# Antibody mutations against a Leptonema hexapeptide repeat transferase

The target is a transferase hexapeptide repeat containing protein from Leptonema: MSKGFSLEDSPNHRCVNAQPDSVFLHPSSSVIGNVTLGEHCSIWPSTVLRADLGAIEIGRGVNIQDGSILHTDSGGRLTIGDYTLVGHKVMLHGCSIGRACLVGIGTIVLDGAQIGDGAMITAGCLIRGGMKIPPFALVVAKDGDVKVYENKARTLLTVMGSLEYIRLARRYEKGEFGPVSSEEHNASEVEARRILKEMFDRDFK

The starting antibody Fv, numbered sequentially along each chain: VH: EVQLQQSGAELVKPGASVKLSCTSSGFTSTLTYQQWVKQRPEEGLEWIGRIFPFAGNLKYDPKFQGKATITVDTSSNTAYLQLNSLTSEDTALYYCTRSNSSLDGFPEYWGQGTLVTVSA VL: DIQMTQSPASLSASVGETVTITCRASGNVYKFLSWFQQKQGKSPQLLVYSASKLADGVPSRFSGSGSGTQYSLKINSLQPEDFGTYYCQHLLKKNHTFGGGTKLEIK

Structure prediction before any mutation:
């Protein structure tokens, strides 16, 4: 059973703003250079965060799932807001992603793209450089491009997913695996509603 | 405003156990660490351990493994510290703390302390 | 385990003076270090977090600095209400150890 990765296990990396007790770094992940990780972040197997030329700044409660790659060019910044869920095999390059976003499996987000708070990018999207996605939008891959549906994201489900990844990271520390109980699911929903109310001053369905 | 209300003073016999409580009111998140701190009379602060209420994960200072048991009841926003096999060395003031999510996880909120006196 | 060595253990200073209290960690704590003030008979209060950030309501005469293994709390222009005991604490990985404390007495 793999345990979380600590700052002490990352020689030659500069990850000075990570709270090591709250951050989960899978041993097969790589975190290189000027990377900031907020508390309760989790970085999953075969994931690469490489800030060797610029900076990567990751907010609180973010999960970067298996096989994802984050990089930015010289002097650039890549930012991800609190409680965003980054699905498996995502490529993020030099972009800005808001709070409580879902970036679906296999999505590519290129330099200068801006993803508004609460947006949901479904699987397999290509978000071209400089694109601006409105807050709370649902984005779907269509004909080599994307279709944007304003105010259609299920943002509560996104934050619940991020909270379940926080729980999963803690289960890795205990060597515990198995399905989420109804009690755990309910606890995630309660906390997600509290977070979203605090973050956006409104209730979510 | 967040407030931490601790249970009242305890006078106990050597060898007994005691369970202290700490109830949070106001804005409190299960995603912030709850910690316990010991301070013997005229001495400094000693970290006992902490719990992550959302997932139940625990960490103790080695000095307190076997001595202390930290638990939470998230439905009542109450944390507990149980101290076992009490001796005179356990006579102390016990504080609970909680972090504020806007302070990068550092503890901002402190309870008033609970005095435990072991009669011997 | 990371141990904190706090110095001096006690300090006497006059109102208006500037004092500096230090904490040395036995290993790098990466600025995961806080400073607390405890007045007689009261709970500790957070002064500084993340090595250099002031908690809400803390006067600007307090400042924290440092990196790696060496950290300082500076109090400019001491006031009568500043006497008490000061503690550092790290929040890195293993245990969240406090320094031994510095008792500040105003002459």
């Amino acid at each position: 059973m793999s345990k979380g990765f600590s700052l002490e296990d990352s020689p030659n990396h500069r990850c000075v703003n990570a709270q090591p007790d709250s951050v989960f770094l899978h041993p097969s992940s790589s975190v290189i250079g000027n990377v900031t990780l907020g508390e309760h972040c989790s970085i999953w197997p075969s994931t690469v965060l490489r800030a060797d030329l610029g900076a990567i700044e990751i907010g609180r409660g973010v999960n970067i799932q298996d096989g994802s790659i984050l990089h930015t060019d010289s002097g650039g910044r890549l930012t991800i807001g609190d409680y965003t869920l980054v699905g498996h095999k995502v490529m993020l390059h030099g972009c800005s992603i808001g709070r409580a976003c879902l970036v679906g499996i296999g999505t590519i987000v290129l330099d200068g793209a801006q993803i508004g708070d609460g947006a949901m990018i479904t699987a397999g999207c290509l978000i071209r450089g400089g694109m601006k996605i409105p807050p709370f939008a649902l984005v779907v891959a269509k004909d080599g491009d994307v279709k944007v549906y304003e105010n259609k994201a299920r943002t509560l489900l996104t934050v619940m997913g991020s909270l379940e990844y926080i729980r999963l990271a803690r289960r890795y520390e205990k060597g515990e695996f198995g399905p989420v109980s109804s009690e755990e699911h309910n606890a995630s929903e309660v906390e997600a509603r509290r977070i979203l109310k605090e973050m956006f001053d409104r209730d979510f369905k | 405003e967040v407030q931490l209300q601790q249970s009242g003073a305890e006078l106990v016999k050597p060898g007994a156990s005691v369970k202290l409580s700490c109830t949070s009111s106001g804005f409190t998140s299960t995603l912030t660490y709850q910690q316990w701190v010991k301070q013997r009379p005229e001495e400094g602060l000693e970290w006992i351990g902490r719990i992550f209420p959302f997932a139940g994960n625990l960490k103790y200072d080695p000095k307190f493994q076997g001595k202390a048991t930290i638990t939470v009841d998230t439905s009542s926003n109450t944390a507990y510290l149980q101290l076992n096999s009490l001796t005179s060395e356990d006579t102390a003031l016990y504080y609970c703390t909680r972090s504020n999510s806007s302070l990068d996880g550092f503890p901002e909120y402190w309870g008033q302390g609970t005095l435990v006196t072991v009669s011997a | 385990d990371i141990q904190m060595t706090q110095s001096p253990a006690s300090l006497s200073a006059s109102v208006g003076e500037t004092v500096t209290i230090t904490c040395r960690a036995s290993g790098n704590v990466y600025k995961f270090l806080s400073w607390f003030q405890q007045k007689q008979g009261k709970s500790p209060q957070l002064l500084v977090y993340s090595a250099s950030k002031l908690a809400d309501g803390v006067p600007s005469r307090f400042s924290g600095s440092g990196s790696g293994t060496q950290y300082s709390l500076k109090i400019n222009s001491l006031q009568p209400e500043d006497f008490g005991t000061y503690y550092c604490q790290h929040l890195l990985k293993k245990n969240h150890t406090f320094g031994g404390g510095t008792k500040l007495e105003i002459k």

Every structure and binding outcome described here is a computational prediction, not a measurement.

Variant 1. With heavy Leu31→Ala, predicted affinity falls sharply. Leu31, in CDR-H1, rests against target Tyr83, Leu163 and Glu191, and its backbone hydrogen-bonds to target His40. The alanine variant cannot be placed reliably on the target, which suggests that a methyl group is too small to anchor the loop.

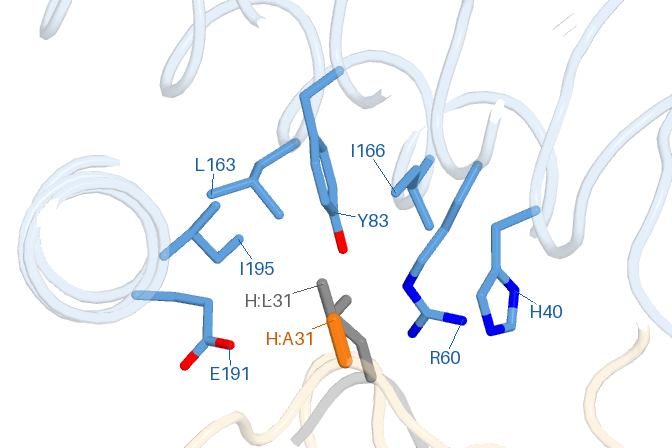
Heavy Leu31→Ala near target His40, Tyr83, Leu163 and Glu191, with the old side chain gray, the new one orange and target residues blue. Only one of the repeated predictions is pictured each time, with dashes for its possible hydrogen bonds; only those that persist from model to model count as bonds in the text.

Variant 2. Light Phe32→Tyr leaves predicted affinity about level and is not kept. The CDR-L1 ring still lies against target Ala18, Gln19 and Pro20, and tyrosine adds hydrogen bonds to the backbone of Ala18 and Gln19. Losses elsewhere may offset this: heavy Arg50 gives up its salt bridge to target Asp21, and heavy Ser101 its backbone bond to target Arg60.

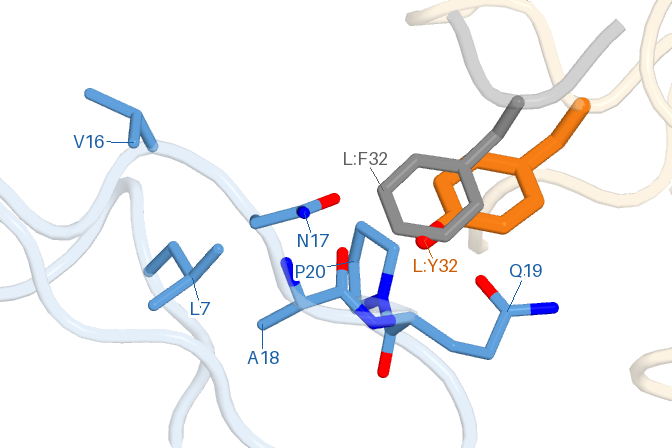
Light Phe32→Tyr beside target Ala18, Gln19 and Pro20.

Variant 3. Heavy Leu31→Arg, heavy Phe52→Val and light Phe32→Leu together rank far lower, with no dependable model of the complex. The mutations put a charge at a largely nonpolar contact, remove the CDR-H2 ring lying on target His40, Ile166 and Arg170, and remove the light-chain ring beside target Pro20. Any of these could be responsible.

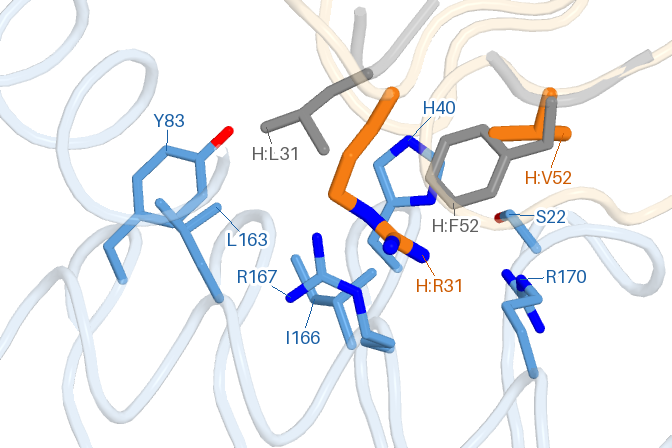
Heavy Leu31→Arg and Phe52→Val, overlaid on the earlier design's pose, near target His40, Tyr83, Leu163, Ile166 and Arg170.

Variant 4. The predicted effect of heavy Leu31→Asn, heavy Arg50→Tyr and light Leu91→Tyr is strongly negative, and the binding mode becomes uncertain. Asparagine makes heavy position 31 polar, and tyrosine cannot reproduce Arg50's salt bridge to target Asp21. Light Leu91, whose backbone bonds to target Gln19, gains a bulky ring. The effects cannot be separated.

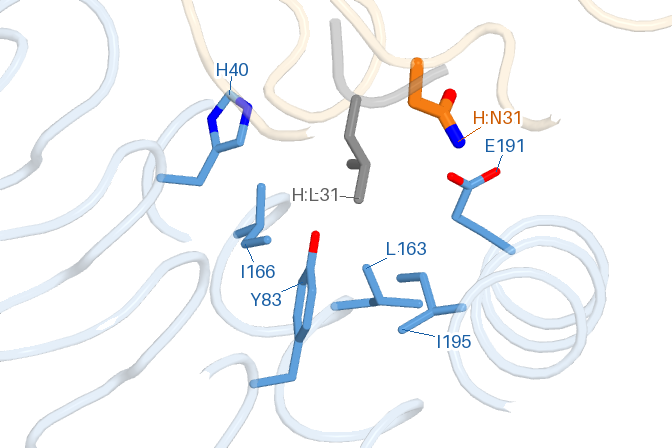
Heavy Leu31→Asn, overlaid on the earlier design's pose, near target His40, Tyr83 and Leu163.

Variant 5. Predicted affinity falls steeply with heavy Phe54→Ile. This CDR-H2 phenylalanine sits against target Leu163, Ile166, Arg167 and Ser188, whereas the isoleucine variant finds no convincing placement. Both side chains are hydrophobic, so the site probably needs the reach and flat face of a ring.

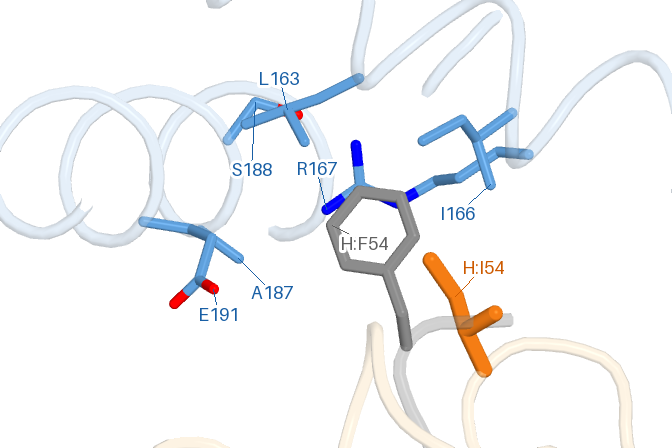
Heavy Phe54→Ile among target Leu163, Ile166, Arg167 and Ser188.

Variant 6. Heavy Leu31→Phe ranks much lower, again without a trustworthy complex, so the starting sequence remains the best design so far. Phenylalanine is nonpolar but larger and stiffer than leucine. Taken with the alanine result, this suggests that the space by target Tyr83 and Leu163 selects for size and shape.

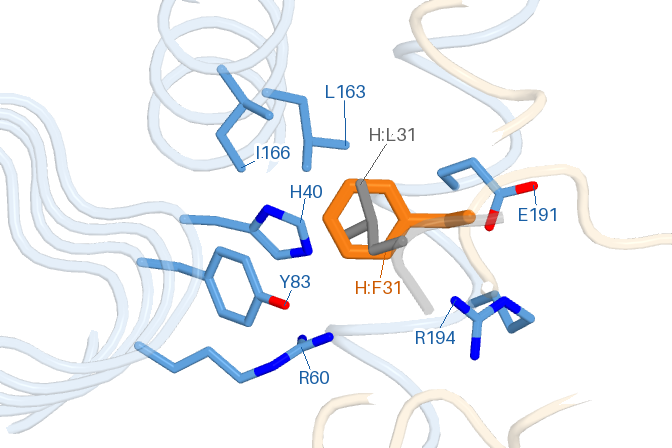
Heavy Leu31→Phe near target His40, Tyr83, Leu163 and Glu191.

Variant 7. With heavy Ser102→Lys, predicted affinity rises, and this becomes the best design so far. Serine and lysine at this CDR-H3 position both only graze target Arg60, so the contacts do not explain the gain.

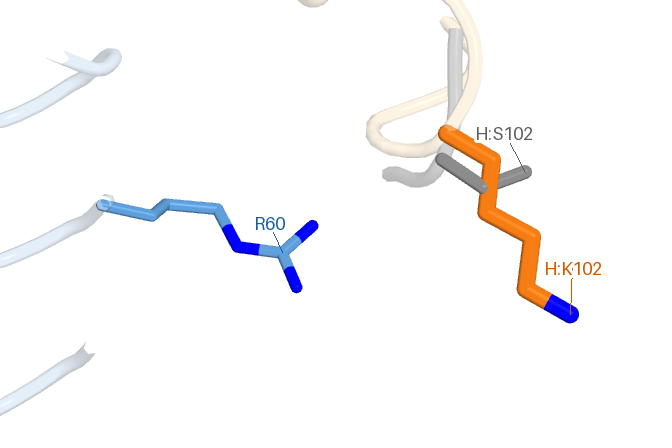
Heavy Ser102→Lys near target Arg60.

Variant 8. Combining heavy Ser101→Val, Asp104→Glu and Gly105→Arg in CDR-H3 has a negative predicted effect. Valine loses serine's hydrogen bond to target Glu39. Glu104 and Arg105, replacing residues with only marginal contact, form salt bridges to target Arg60 and Asp21 respectively, but Glu104 also approaches the like-charged Glu39. Heavy Leu31 loses its hold on target His40 and Tyr83. The new salt bridges apparently do not repay these costs.

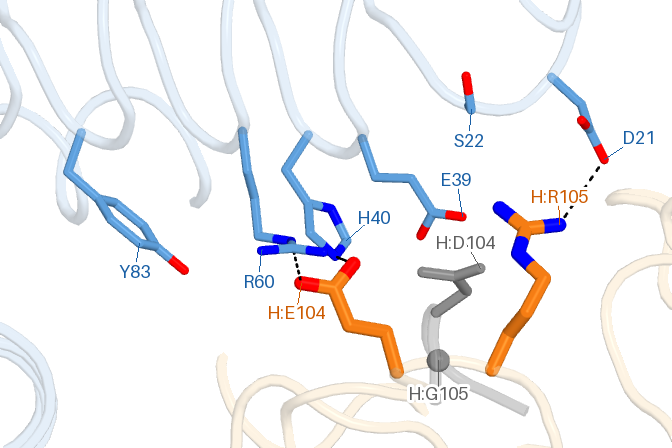
Heavy Asp104→Glu and Gly105→Arg near target Asp21, Glu39 and Arg60, with the old binder overlaid on the new pose.

Variant 9. Heavy Asn57→Arg ranks lower. In CDR-H2, asparagine hydrogen-bonds to target Glu173 and the backbone of target Arg170, and lies against Arg170 and Lys174. Arginine gains a salt bridge to Glu173 but loses the backbone bond, while heavy Phe52 loses contact with Arg170. A positive charge may be poorly suited to a spot flanked by Arg170 and Lys174.

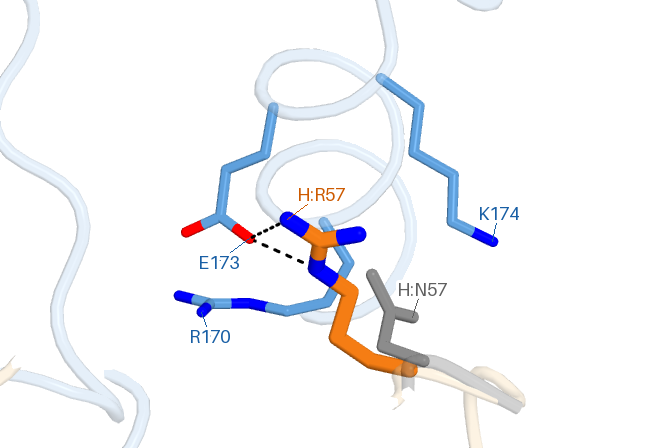
Heavy Asn57→Arg beside target Arg170, Glu173 and Lys174.

Variant 10. For heavy Asn57→Asp, the predicted effect is positive, and it joins Lys102 in the best design so far. Aspartate gives up asparagine's hydrogen bonds but stays against target Arg170 and Lys174 and forms a salt bridge with Arg170. Elsewhere, heavy Thr28 gains a hydrogen bond to target Arg194, though heavy Arg50 now lies close to the like-charged Arg170. The contrast with variant 9 suggests that this site prefers a short, negative side chain.

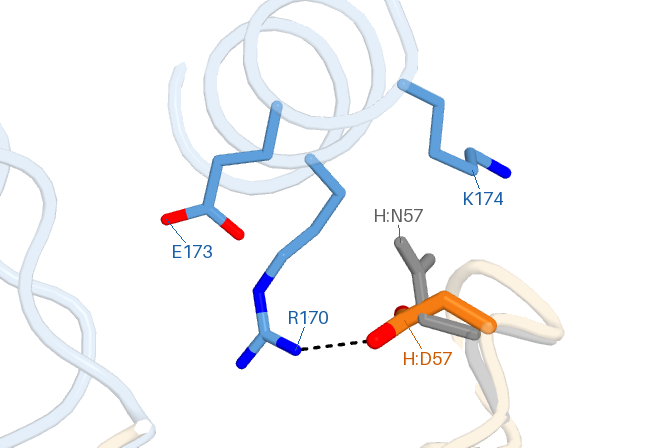
Heavy Asn57→Asp beside target Arg170, Glu173 and Lys174.

Variant 11. Predicted affinity falls a long way with light His96→Tyr. Both residues hydrogen-bond from CDR-L3 to target Asp21, so the cause may lie elsewhere. Heavy Tyr33 loses its packing against target Asp21 and Ser22, heavy Asp57 loses its packing against target Arg170, and heavy Asp104 comes near the like-charged target Glu39.

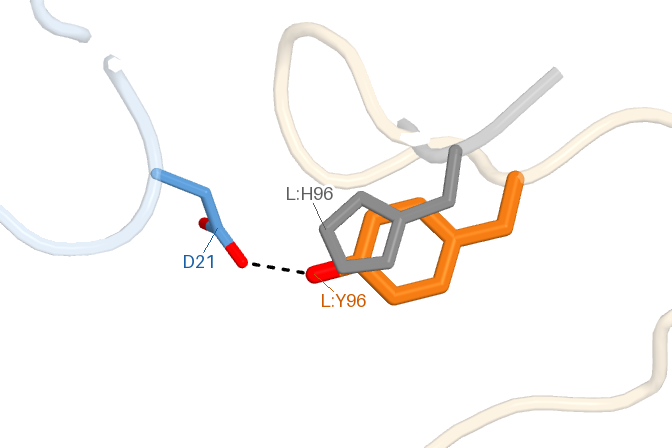
Light His96→Tyr beside target Asp21.

Variant 12. Heavy Asp104→Pro ranks far lower. Aspartate has no consistent target contact here, while proline settles against target Glu39, and heavy Ser101 loses its hydrogen bond to that residue. Proline restricts the backbone and may reshape CDR-H3 unfavorably in this setting, though the contacts hardly account for so large a drop.

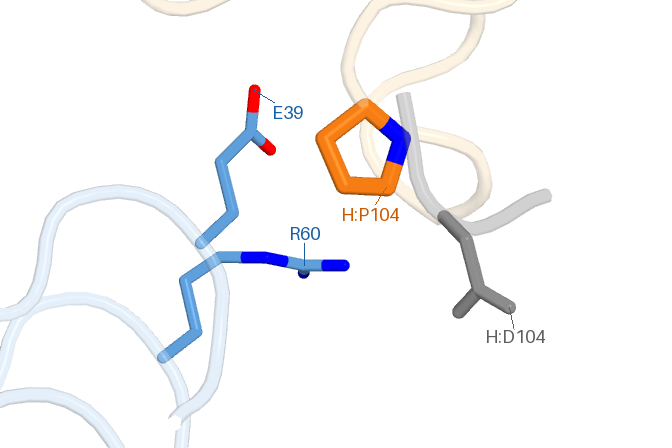
Heavy Asp104→Pro near target Glu39 and Arg60, with the old binder overlaid on the new pose.

Variant 13. Heavy Thr28→Tyr, Thr30→Asn and Gly105→Ala have a strongly negative predicted effect. In CDR-H1, Thr28 and Thr30 hydrogen-bond through side chain and backbone to target Arg194 and Glu191 respectively, and their replacements merely brush those residues. Ala105 gains contact with target Gln19, while heavy Ser101 loses its bond to target Glu39. The lost threonine bonds are a plausible cause, but no mutation is isolated.

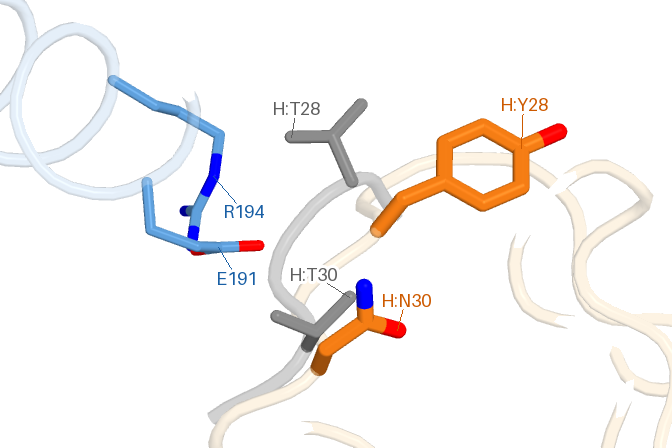
Heavy Thr28→Tyr and Thr30→Asn beside target Glu191 and Arg194.

Variant 14. With heavy Asp104→Pro, light Phe32→Tyr and light His96→Tyr together, predicted affinity rises, and all three are kept. Pro104 now rests on target His40 as well as Glu39. Light Tyr32 adds hydrogen bonds to the backbone of target Cys15 and Ala18, and light Tyr96 bonds to target Gln19 as well as Asp21. Light Leu91 and Leu92 gain backbone bonds to those two residues, although some heavy-chain contacts go, including Ser101's bond to Glu39. Singly, Pro104 and Tyr96 each rank far lower, and Tyr32 is neutral in the starting design, so the mutations probably depend on one another.

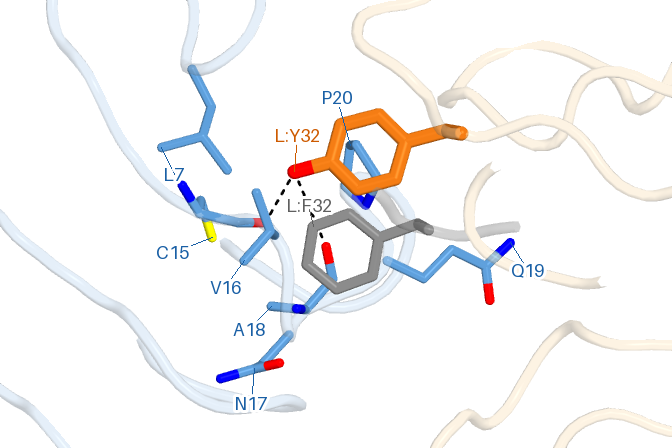
Light Phe32→Tyr near target Cys15, Ala18, Gln19 and Pro20.

Variant 14 is the best design overall, ranking far higher than the start, with a confidently predicted interface. It carries heavy Asp57, Lys102 and Pro104 and light Tyr32 and Tyr96: VH: EVQLQQSGAELVKPGASVKLSCTSSGFTSTLTYQQWVKQRPEEGLEWIGRIFPFAGDLKYDPKFQGKATITVDTSSNTAYLQLNSLTSEDTALYYCTRSNSKLPGFPEYWGQGTLVTVSA VL: DIQMTQSPASLSASVGETVTITCRASGNVYKYLSWFQQKQGKSPQLLVYSASKLADGVPSRFSGSGSGTQYSLKINSLQPEDFGTYYCQHLLKKNYTFGGGTKLEIK

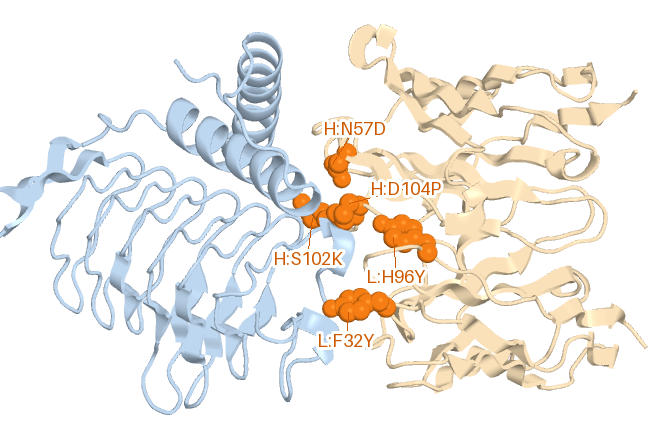
The final complex, with the target pale blue, the binder pale orange and side chains that differ from the start as orange spheres.

The predictions favor a binder with closely fitted nonpolar anchors: leucine at heavy 31 against target Tyr83 and Leu163, and phenylalanine at heavy 54 against target Leu163 and Arg167. They favor aspartate at heavy 57 facing target Arg170 and, for unclear reasons, lysine at heavy 102. Heavy Thr28 and Thr30 by target Arg194 and Glu191, heavy Phe52 by target Ile166, and heavy Arg50 and Lys59 at target Asp21 also seem worth keeping, though none is tested alone.

Along target Cys15 to Asp21, the predictions favor hydrogen-bonding tyrosines at light 32 and 96, provided they come together with heavy Pro104. They disfavor resizing heavy Leu31, replacing the ring of heavy Phe54 with a branched side chain, putting arginine at heavy 57, and introducing heavy Pro104 or light Tyr96 on its own.